Nanobody substitutions against a Mucorales DUF336-domain-containing protein

The starting design was a 124-residue nanobody (VHH), modelled with its CDR loops resting against the N-terminal helix and neighbouring surface of a DUF336-domain-containing protein from Mucorales. All structures and binding changes described here were computed, not measured in the lab. Numbering is sequential along each chain and follows no antibody scheme.

Target sequence: MAVQEAQKLLEKIEEQEQRLQFDTFSSQDALEIGQLILKHVQNDHGNRPVAIDITANGMCVFRFAMDGTSPDNEAWIKRKSNTVNRFRHSSYWMGNSLIVKGRTLEQGSFISEYDYATHGGSFPLHVKNVGMIGTITVTGLKQWEDHGVIVASLEEYLTSK

Starting nanobody: QVQLVESGGGLVQTGDSLRLSCAASGRTYSLYAMGWFRQAPGKERELVAAILFETGSEYYADFAKGRFTISRDNAKNMLYLRMSSLKPEDTAVYYCAASDREDIELSPSGFDYWGQGTQVTVSS

Here is the predicted structure of the unmutated complex.
Amino acid sequence: MAVQEAQKLLEKIEEQEQRLQFDTFSSQDALEIGQLILKHVQNDHGNRPVAIDITANGMCVFRFAMDGTSPDNEAWIKRKSNTVNRFRHSSYWMGNSLIVKGRTLEQGSFISEYDYATHGGSFPLHVKNVGMIGTITVTGLKQWEDHGVIVASLEEYLTSK
Amino acid sequence: QVQLVESGGGLVQTGDSLRLSCAASGRTYSLYAMGWFRQAPGKERELVAAILFETGSEYYADFAKGRFTISRDNAKNMLYLRMSSLKPEDTAVYYCAASDREDIELSPSGFDYWGQGTQVTVSS
């Protein structure tokens, strides 16, 4: 059951990663995506507190932490985004890939869960014909909700452009 | 702390349809799954159907496939079981159940929150 559910999620997440890419990306896009994430948290997740980071080309271009978050959320942002930067897949993809393989992160890659998290909530910031240039990261909800609010915001933003 | 209240049970005839409802309240955002179980006299509780919140996957016992449909209204915190083509062997107390465990088992031991049950009786 767990492997079957994880396999379903991998296929879904791979489709999301392939499709949800930018033609171009600027700091204005980051601001608008960050605001859409907050809107979706308010509308769909009871305005539960989240922290958001969008980093492009090594620089934070959007950061917001709602009241009710803490420095622990900062650590989650770093650990989730480290996974995306190293493995070039969303952190949600990585967690499900480990379930399918029957391995822990340490067993598969000789790295510590102290520095990397394979929980959903960090997503590749990808520009077509360039590659991955950064990450979009949310922490504070359940892992599929952190992942889902990024996807929903990208769906909305990229369809309206 | 999640509270579950079932409704919609009753006496029906073979071949009839019936819809059970379950209202969830409390810390419903903590839940990973909800399901329906049933218990006939002298028998153990058995899974009827469940829905996993992360994937939306629906699981059905063999006797329920093709006849029963589980569904969820997240905005209203409601779980439903639409039962059709009912048979006398479907007679049981039906329980709504919920789990806040990330590693969900689709057996009675995998669920920690239970309703009081609603009786469904199917006559010949």
């Amino acid at each position: 059951m767990a492997v079957q559910e994880a396999q379903k999620l991998l296929e879904k997440i791979e489709e999301q990663e392939q499709r949800l890419q930018f033609d171009t990306f600027s700091s204005q896009d980051a601001l608008e995506i960050g605001q859409l994430i907050l809107k979706h948290v308010q509308n769909d997740h009871g305005n539960r507190p989240v922290a958001i980071d969008i980093t492009a080309n090594g620089m934070c271009v959007f950061r917001f932490a709602m009241d009710g978050t803490s420095p622990d959320n900062e650590a989650w942002i770093k650990r989730k985004s480290n996974t995306v930067n190293r493995f070039r897949h969303s952190s949600y993809w990585m967690g499900n890939s480990l379930i399918v393989k029957g391995r822990t992160l340490e067993q598969g890659s000789f790295i510590s869960e102290y520095d990397y998290a394979t929980h959903g909530g960090s997503f590749p910031l990808h520009v077509k014909n360039v590659g991955m240039i950064g990450t979009i990261t949310v922490t504070g909800l359940k892992q599929w909700e952190d992942h889902g609010v990024i996807v929903a915001s990208l769906e909305e933003y990229l369809t309206s452009k | 702390q999640v509270q579950l209240v079932e409704s919609g049970g009753g006496l029906v005839q073979t071949g009839d349809s019936l819809r059970l409802s379950c209202a969830a309240s409390g810390r419903t955002y903590s839940l990973y799954a909800m399901g329906w179980f049933r218990q006939a006299p002298g028998k153990e509780r058995e899974l009827v159907a469940a829905i996993l919140f992360e994937t939306g996957s629906e699981y059905y016992a063999d006797f329920a496939k093709g006849r029963f449909t589980i569904s969820r209204d997240n905005a209203k915190n409601m779980l439903y079981l639409r039962m059709s083509s009912l048979k006398p062997e479907d007679t049981a107390v039906y329980y709504c159940a919920a789990s806040d465990r990330e590693d969900i088992e689709l057996s009675p031991s995998g669920f920690d929150y239970w309703g009081q049950g609603t009786q469904v009786t199917v006559s010949s």

In CDR2, the nanobody's L52, T55 and Y59 lay against the target's E5, which also took hydrogen bonds from T55, S57 and Y59. T55 reached the target's L9, and S57 bonded to its K8. The nanobody's E54 sat against the target's L9, Y92 and W144, with a hydrogen bond to Y92. In CDR1, Y29 rested on the target's R48, and Y32 on its K142 and W144. L106 of CDR3 joined Y59 against the target's M1. This was the first working design, and each trial was made from, and compared with, the working design of the time.

Trial 1, F53M+L106M, gave a large predicted loss. F53 in CDR2 had only grazed the target's W144, while L106 in CDR3 had rested on its M1. Methionine kept both sites hydrophobic but more flexible, which may have cost some shape definition. The variant could not be placed reliably on the target, and the two effects could not be separated.

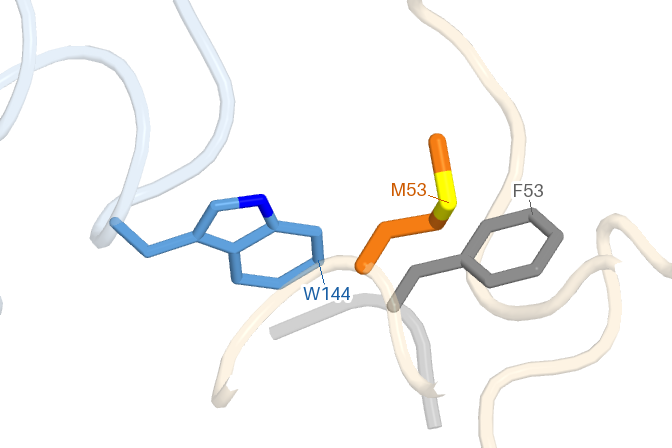
F53M beside the target's W144, with the old side chain gray, the new one orange and target residues blue. Throughout, dashed lines are the polar contacts of just the one model drawn; the text goes by what most predictions agree on, which may be fewer bonds.

In trial 2, S30E scored far below the working design. The CDR1 serine had made only slight contact with the target's K142. A glutamate might have paired with that lysine, yet no dependable binding arrangement emerged. So faint a contact did not explain the result, though the site may have lacked room for a longer, charged side chain.

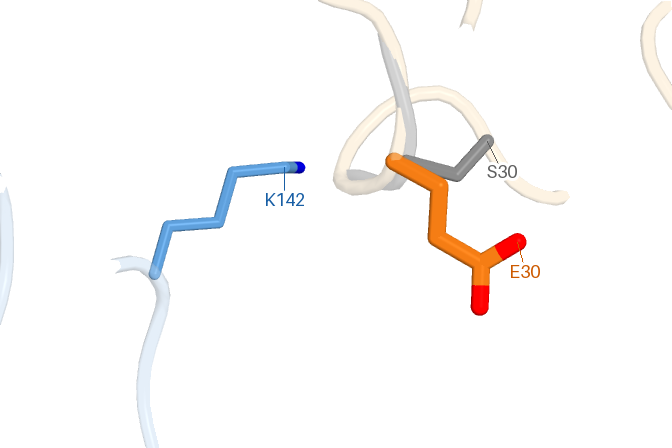
S30E near the target's K142, with the variant laid onto the earlier pose.

S57N+Y59S, in trial 3, was predicted to bind much worse. In CDR2, S57 had hydrogen-bonded to the target's E5 and K8, and Y59 had covered its M1 and E5 while also bonding to E5. Both replacements were polar, but asparagine holds its polar groups farther out than serine does, and serine has nothing like the reach of tyrosine. Either mismatch could have left the placement as uncertain as it was.

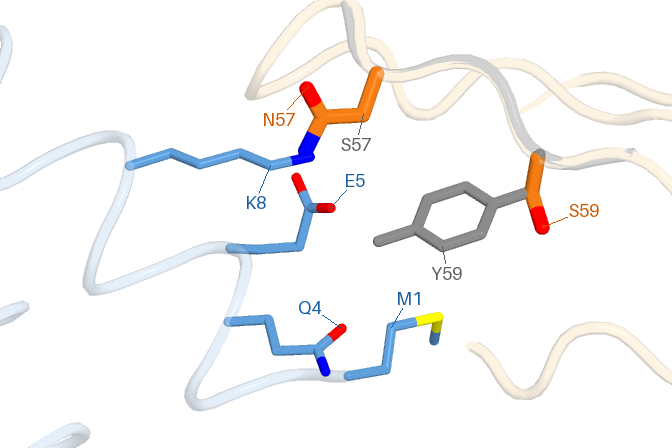
S57N and Y59S with the target's M1, Q4, E5 and K8, overlaid on the earlier pose.

Trial 4 made E54M+T55L, which was far inferior by the score. These CDR2 residues had both touched the target's L9, with E54 hydrogen-bonding to its Y92 and T55 to its E5. Hydrophobic replacements might have suited the leucine, but neither could maintain those side-chain bonds. With no trustworthy model of the complex, the lost polar groups were only a plausible cause.

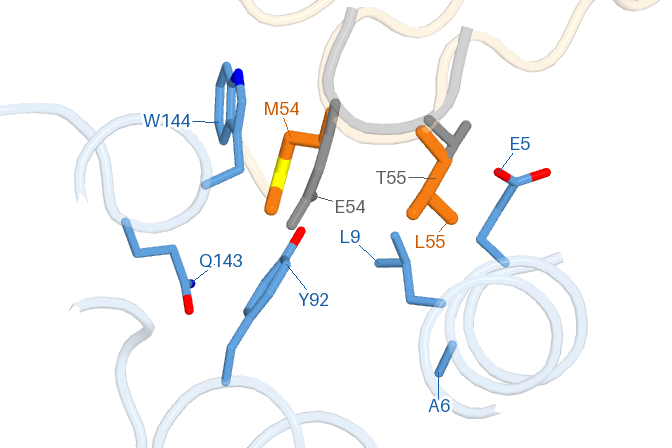
E54M and T55L near the target's E5, L9, Y92 and W144, overlaid on the earlier pose.

In trial 5, S30D+S57H was predicted to impair binding severely, and its position on the target was unresolved. Aspartate put a negative charge where the CDR1 serine had brushed the target's K142. Histidine put a ring where the CDR2 serine had bridged the target's E5 and K8. Both small hydroxyls may have been hard to replace, but the pair could not show which mattered more.

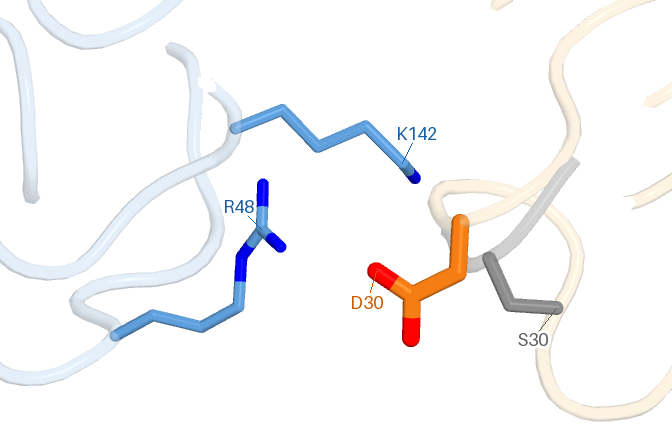
S30D near the target's R48 and K142, with the variant laid onto the earlier pose.

Y29I+I104V scored below the working design in trial 6. Y29 in CDR1 had lain against the target's R48, and I104 in CDR3 had just reached its M1. The substitutions exchanged a polar aromatic side chain for a branched hydrocarbon and trimmed a carbon from a marginal contact. No convincing pose was found, and neither could be blamed individually.

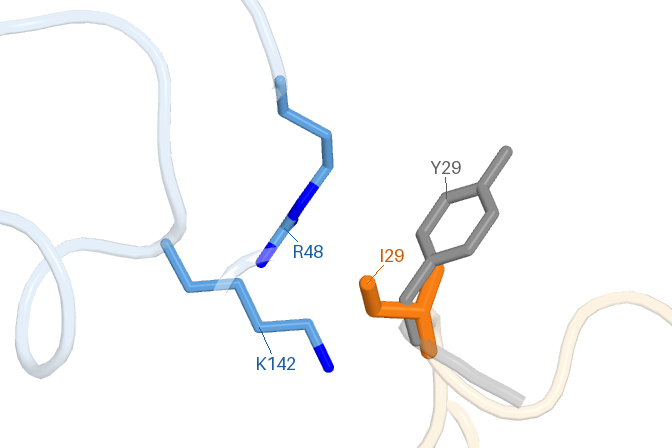
Y29I beside the target's R48 and K142.

Trial 7, S57T, brought a large predicted loss. Threonine kept the hydroxyl with which serine had bonded to the target's E5 and K8, and added only a methyl group. Even so, the nanobody no longer had a well-defined placement. This suggested a tight site in CDR2, where branching either crowded the helix or turned the hydroxyl away from its partners.

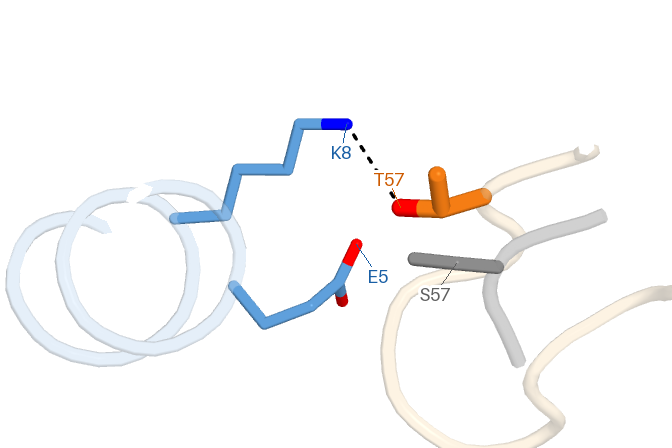
S57T beside the target's E5 and K8.

F53Y+Y59F, in trial 8, scored about level with the working design and was not kept. The new Y53 skimmed the target's W144 as phenylalanine had. F59 still rested on the target's M1 but lost both the hydrogen bond and the packing with its E5, while the nanobody's Y32 gained a hydrogen bond to the target's K142. The hydroxyl at 59 therefore seemed dispensable, at least with these accompanying changes.

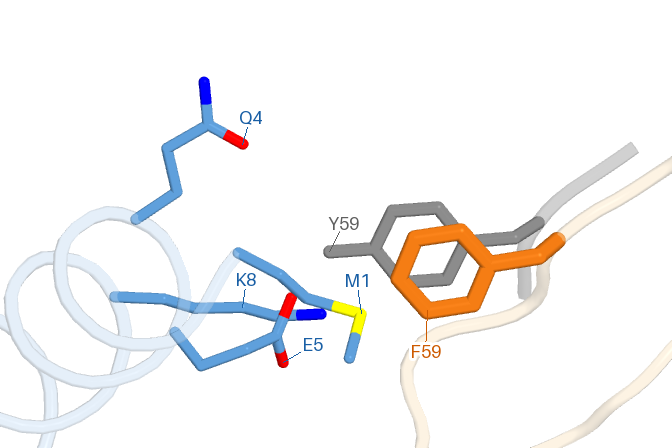
Y59F with the target's M1, Q4, E5 and K8.

In trial 9, L52E was predicted to bind far worse. The CDR2 leucine had sat against the target's E5, so the substitution brought a carboxylate close to another one already engaged in hydrogen bonds. Charge repulsion was a likely explanation, although the modelled complex was too uncertain to show it.

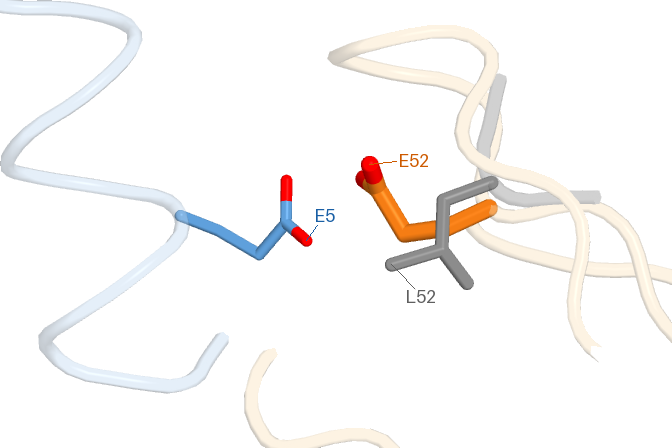
L52E beside the target's E5.

Trial 10, Y59W, was much inferior by the score and yielded no reliable pose. Tyrosine had fitted against the target's M1 and E5. Since phenylalanine had been tolerated in trial 8, the missing hydroxyl was unlikely to be the whole reason. More probably, the wider indole did not fit a space suited to a single six-membered ring.

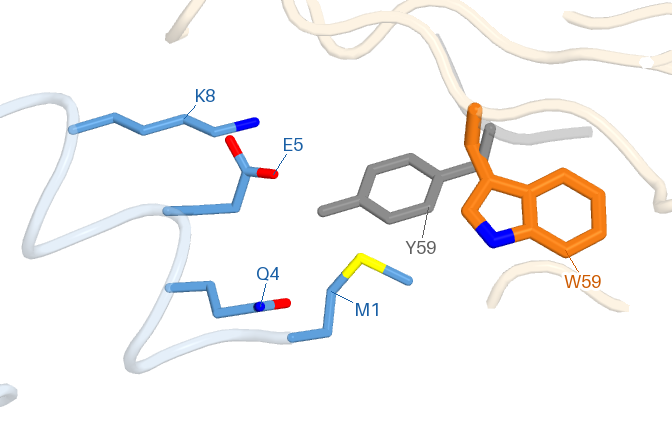
Y59W with the target's M1, Q4, E5 and K8.

S57R, in trial 11, was predicted to impair binding greatly. Arginine could in principle have formed a salt bridge with the target's E5, but serine's other partner was the target's positively charged K8. The variant found no settled position. Every replacement tried at 57 had been larger than serine, which pointed to size as the shared problem.

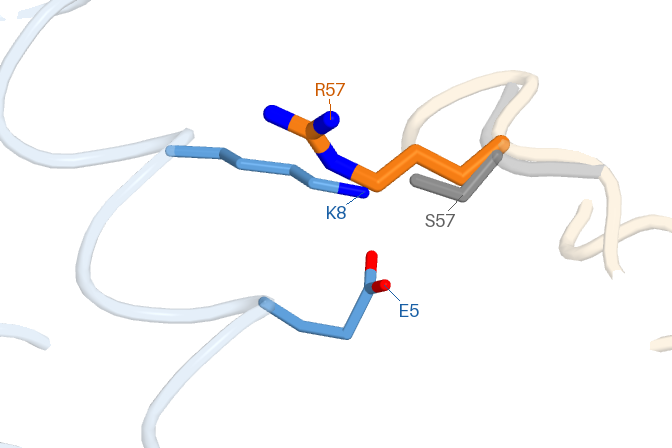
S57R with the target's E5 and K8, overlaid on the earlier pose.

In trial 12, E54Y scored far below the working design. Glutamate had lain against the target's L9, Y92 and W144 and hydrogen-bonded to Y92. An aromatic ring looked compatible with those neighbours, but the complex could not be modelled with confidence. Together with the methionine variant, this suggested that the site needed a carboxylate's bonding geometry more than added hydrophobic surface.

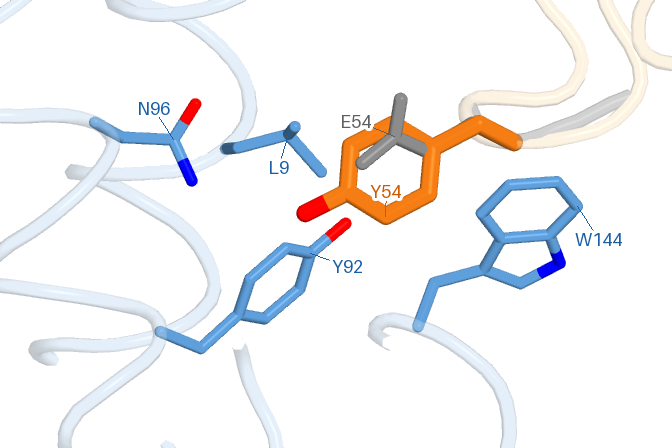
E54Y among the target's L9, Y92, N96 and W144, overlaid on the earlier pose.

Trial 13, Y29S, gave a predicted gain and became the working design. Serine kept the contact that tyrosine had made with the target's R48, and the position gained a backbone hydrogen bond to the target's K142. In this setting, the small polar side chain may have let CDR1 settle into a better bonding position.

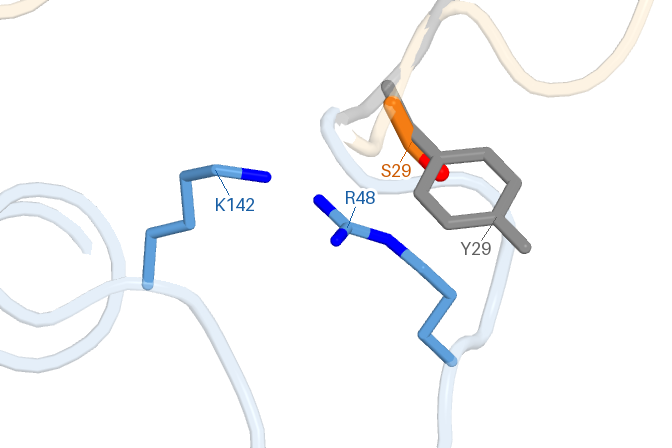
Y29S beside the target's R48 and K142.

In trial 14, L31I+L52I was superior by the score and was carried forward with S29. In CDR1, L31 had grazed the target's K142 and W144, whereas I31 grazed only W144. In CDR2, I52 touched the target's E5 more lightly than leucine had. The pose also shifted. The nanobody's S29 traded its packing on the target's R48 for a hydrogen bond to it, and both S29's bond and Y32's packing with the target's K142 disappeared. The nanobody's R27 came against the target's R48 despite their like charges. The benefit may have come from this repositioning, since neither isoleucine added contacts of its own.

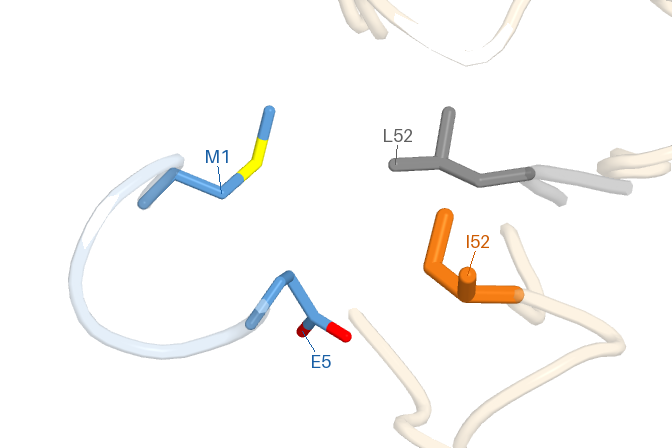
L52I beside the target's M1 and E5.

S30K+D100N, in trial 15, produced a large predicted loss. In the working design, S30 now hydrogen-bonded to the target's R48 and E145, and D100 in CDR3 lay against its K142. The substitutions added a positive charge near the arginine and removed a negative one beside the lysine. Both could have been unfavorable, but no credible pose was available to check.

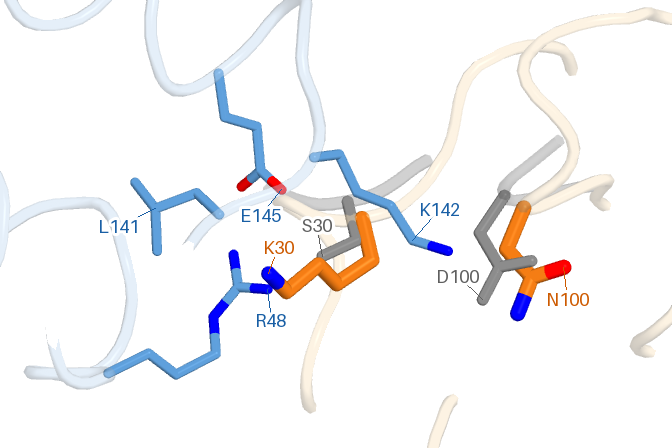
S30K and D100N with the target's R48, L141, K142 and E145, overlaid on the earlier pose.

Trial 16, S30V+I52H, was predicted to bind much worse, with the placement again in doubt. Valine lacked the hydroxyl that had linked S30 to the target's R48 and E145. Histidine introduced a polar ring where I52 had lightly touched the target's E5. Either could have been responsible, though the result agreed with the other losses on replacing S30.

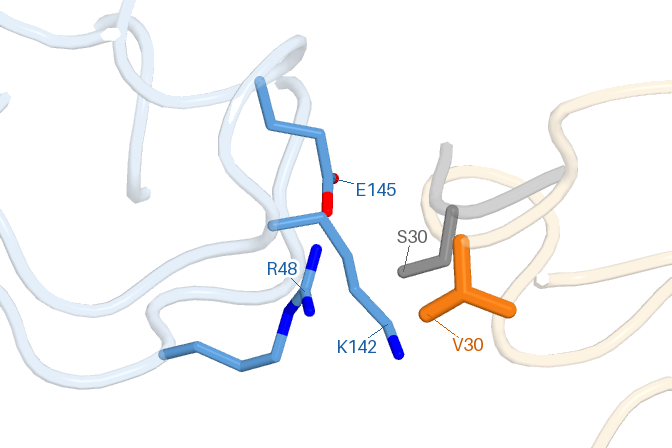
S30V near the target's R48, K142 and E145, overlaid on the earlier pose.

In trial 17, S29Y+Y32R was predicted to improve binding and became the working design. S29 had touched the target's H45 and hydrogen-bonded to its R48, E145 and D44 backbone. The restored tyrosine gave up those bonds and spread across the target's H45, G46 and R48. R32 lay against the target's W144 as Y32 had, an arrangement that can allow a cation–π interaction. The nanobody's I52 and E54 regained packing on the target's E5 and L9, respectively, while its R27 stopped packing against the target's R48 but stayed nearby. Neither substitution could be credited alone. Tyrosine's return suggested that the preference at 29 depended on the pose and neighbouring residues.

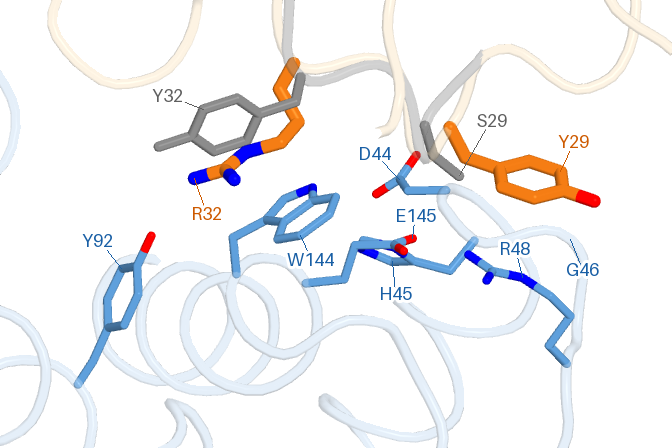
S29Y and Y32R with the target's D44, H45, G46, R48, Y92, W144 and E145.

The design from trial 17 was the best overall. It scored far above the start and had a confidently predicted interface. With position 29 back to tyrosine, its net changes were L31I+Y32R+L52I.

Final nanobody: QVQLVESGGGLVQTGDSLRLSCAASGRTYSIRAMGWFRQAPGKERELVAAIIFETGSEYYADFAKGRFTISRDNAKNMLYLRMSSLKPEDTAVYYCAASDREDIELSPSGFDYWGQGTQVTVSS

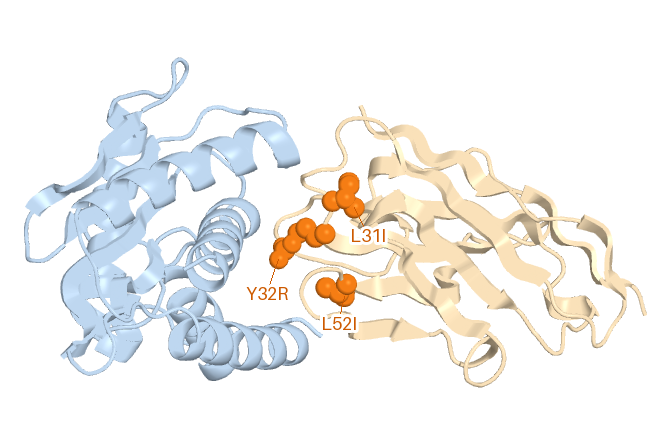
The final complex, with the target pale blue, the nanobody pale orange and side chains that differ from the start as orange spheres.

Along the target's N-terminal helix, the predictions favored a closely fitted CDR2. This meant serine at 57 to bridge the target's E5 and K8, threonine at 55 to bond to its E5 and lie against K8 and L9, and leucine or isoleucine at 52. Position 59 suited a single aromatic ring over the target's M1, which the nanobody's L106 also covered. Glutamate was favored at 54, where it bonded to the target's Y92, made a backbone hydrogen bond with K12 and sat against L9 and W144.

On the adjoining surface, the predictions favored serine at 30 between the target's R48 and E145, and serine or tyrosine at 29 depending on context. The best design had isoleucine at 31, with R32 and CDR3's E102 against the target's W144 and E102 also bonding to its Q143. The predictions argued against enlarging either S30 or S57, putting an acid at 52, using tryptophan at 59, or exchanging the polar groups at 54 and 55 for hydrophobic bulk, although some of that evidence came only from paired substitutions.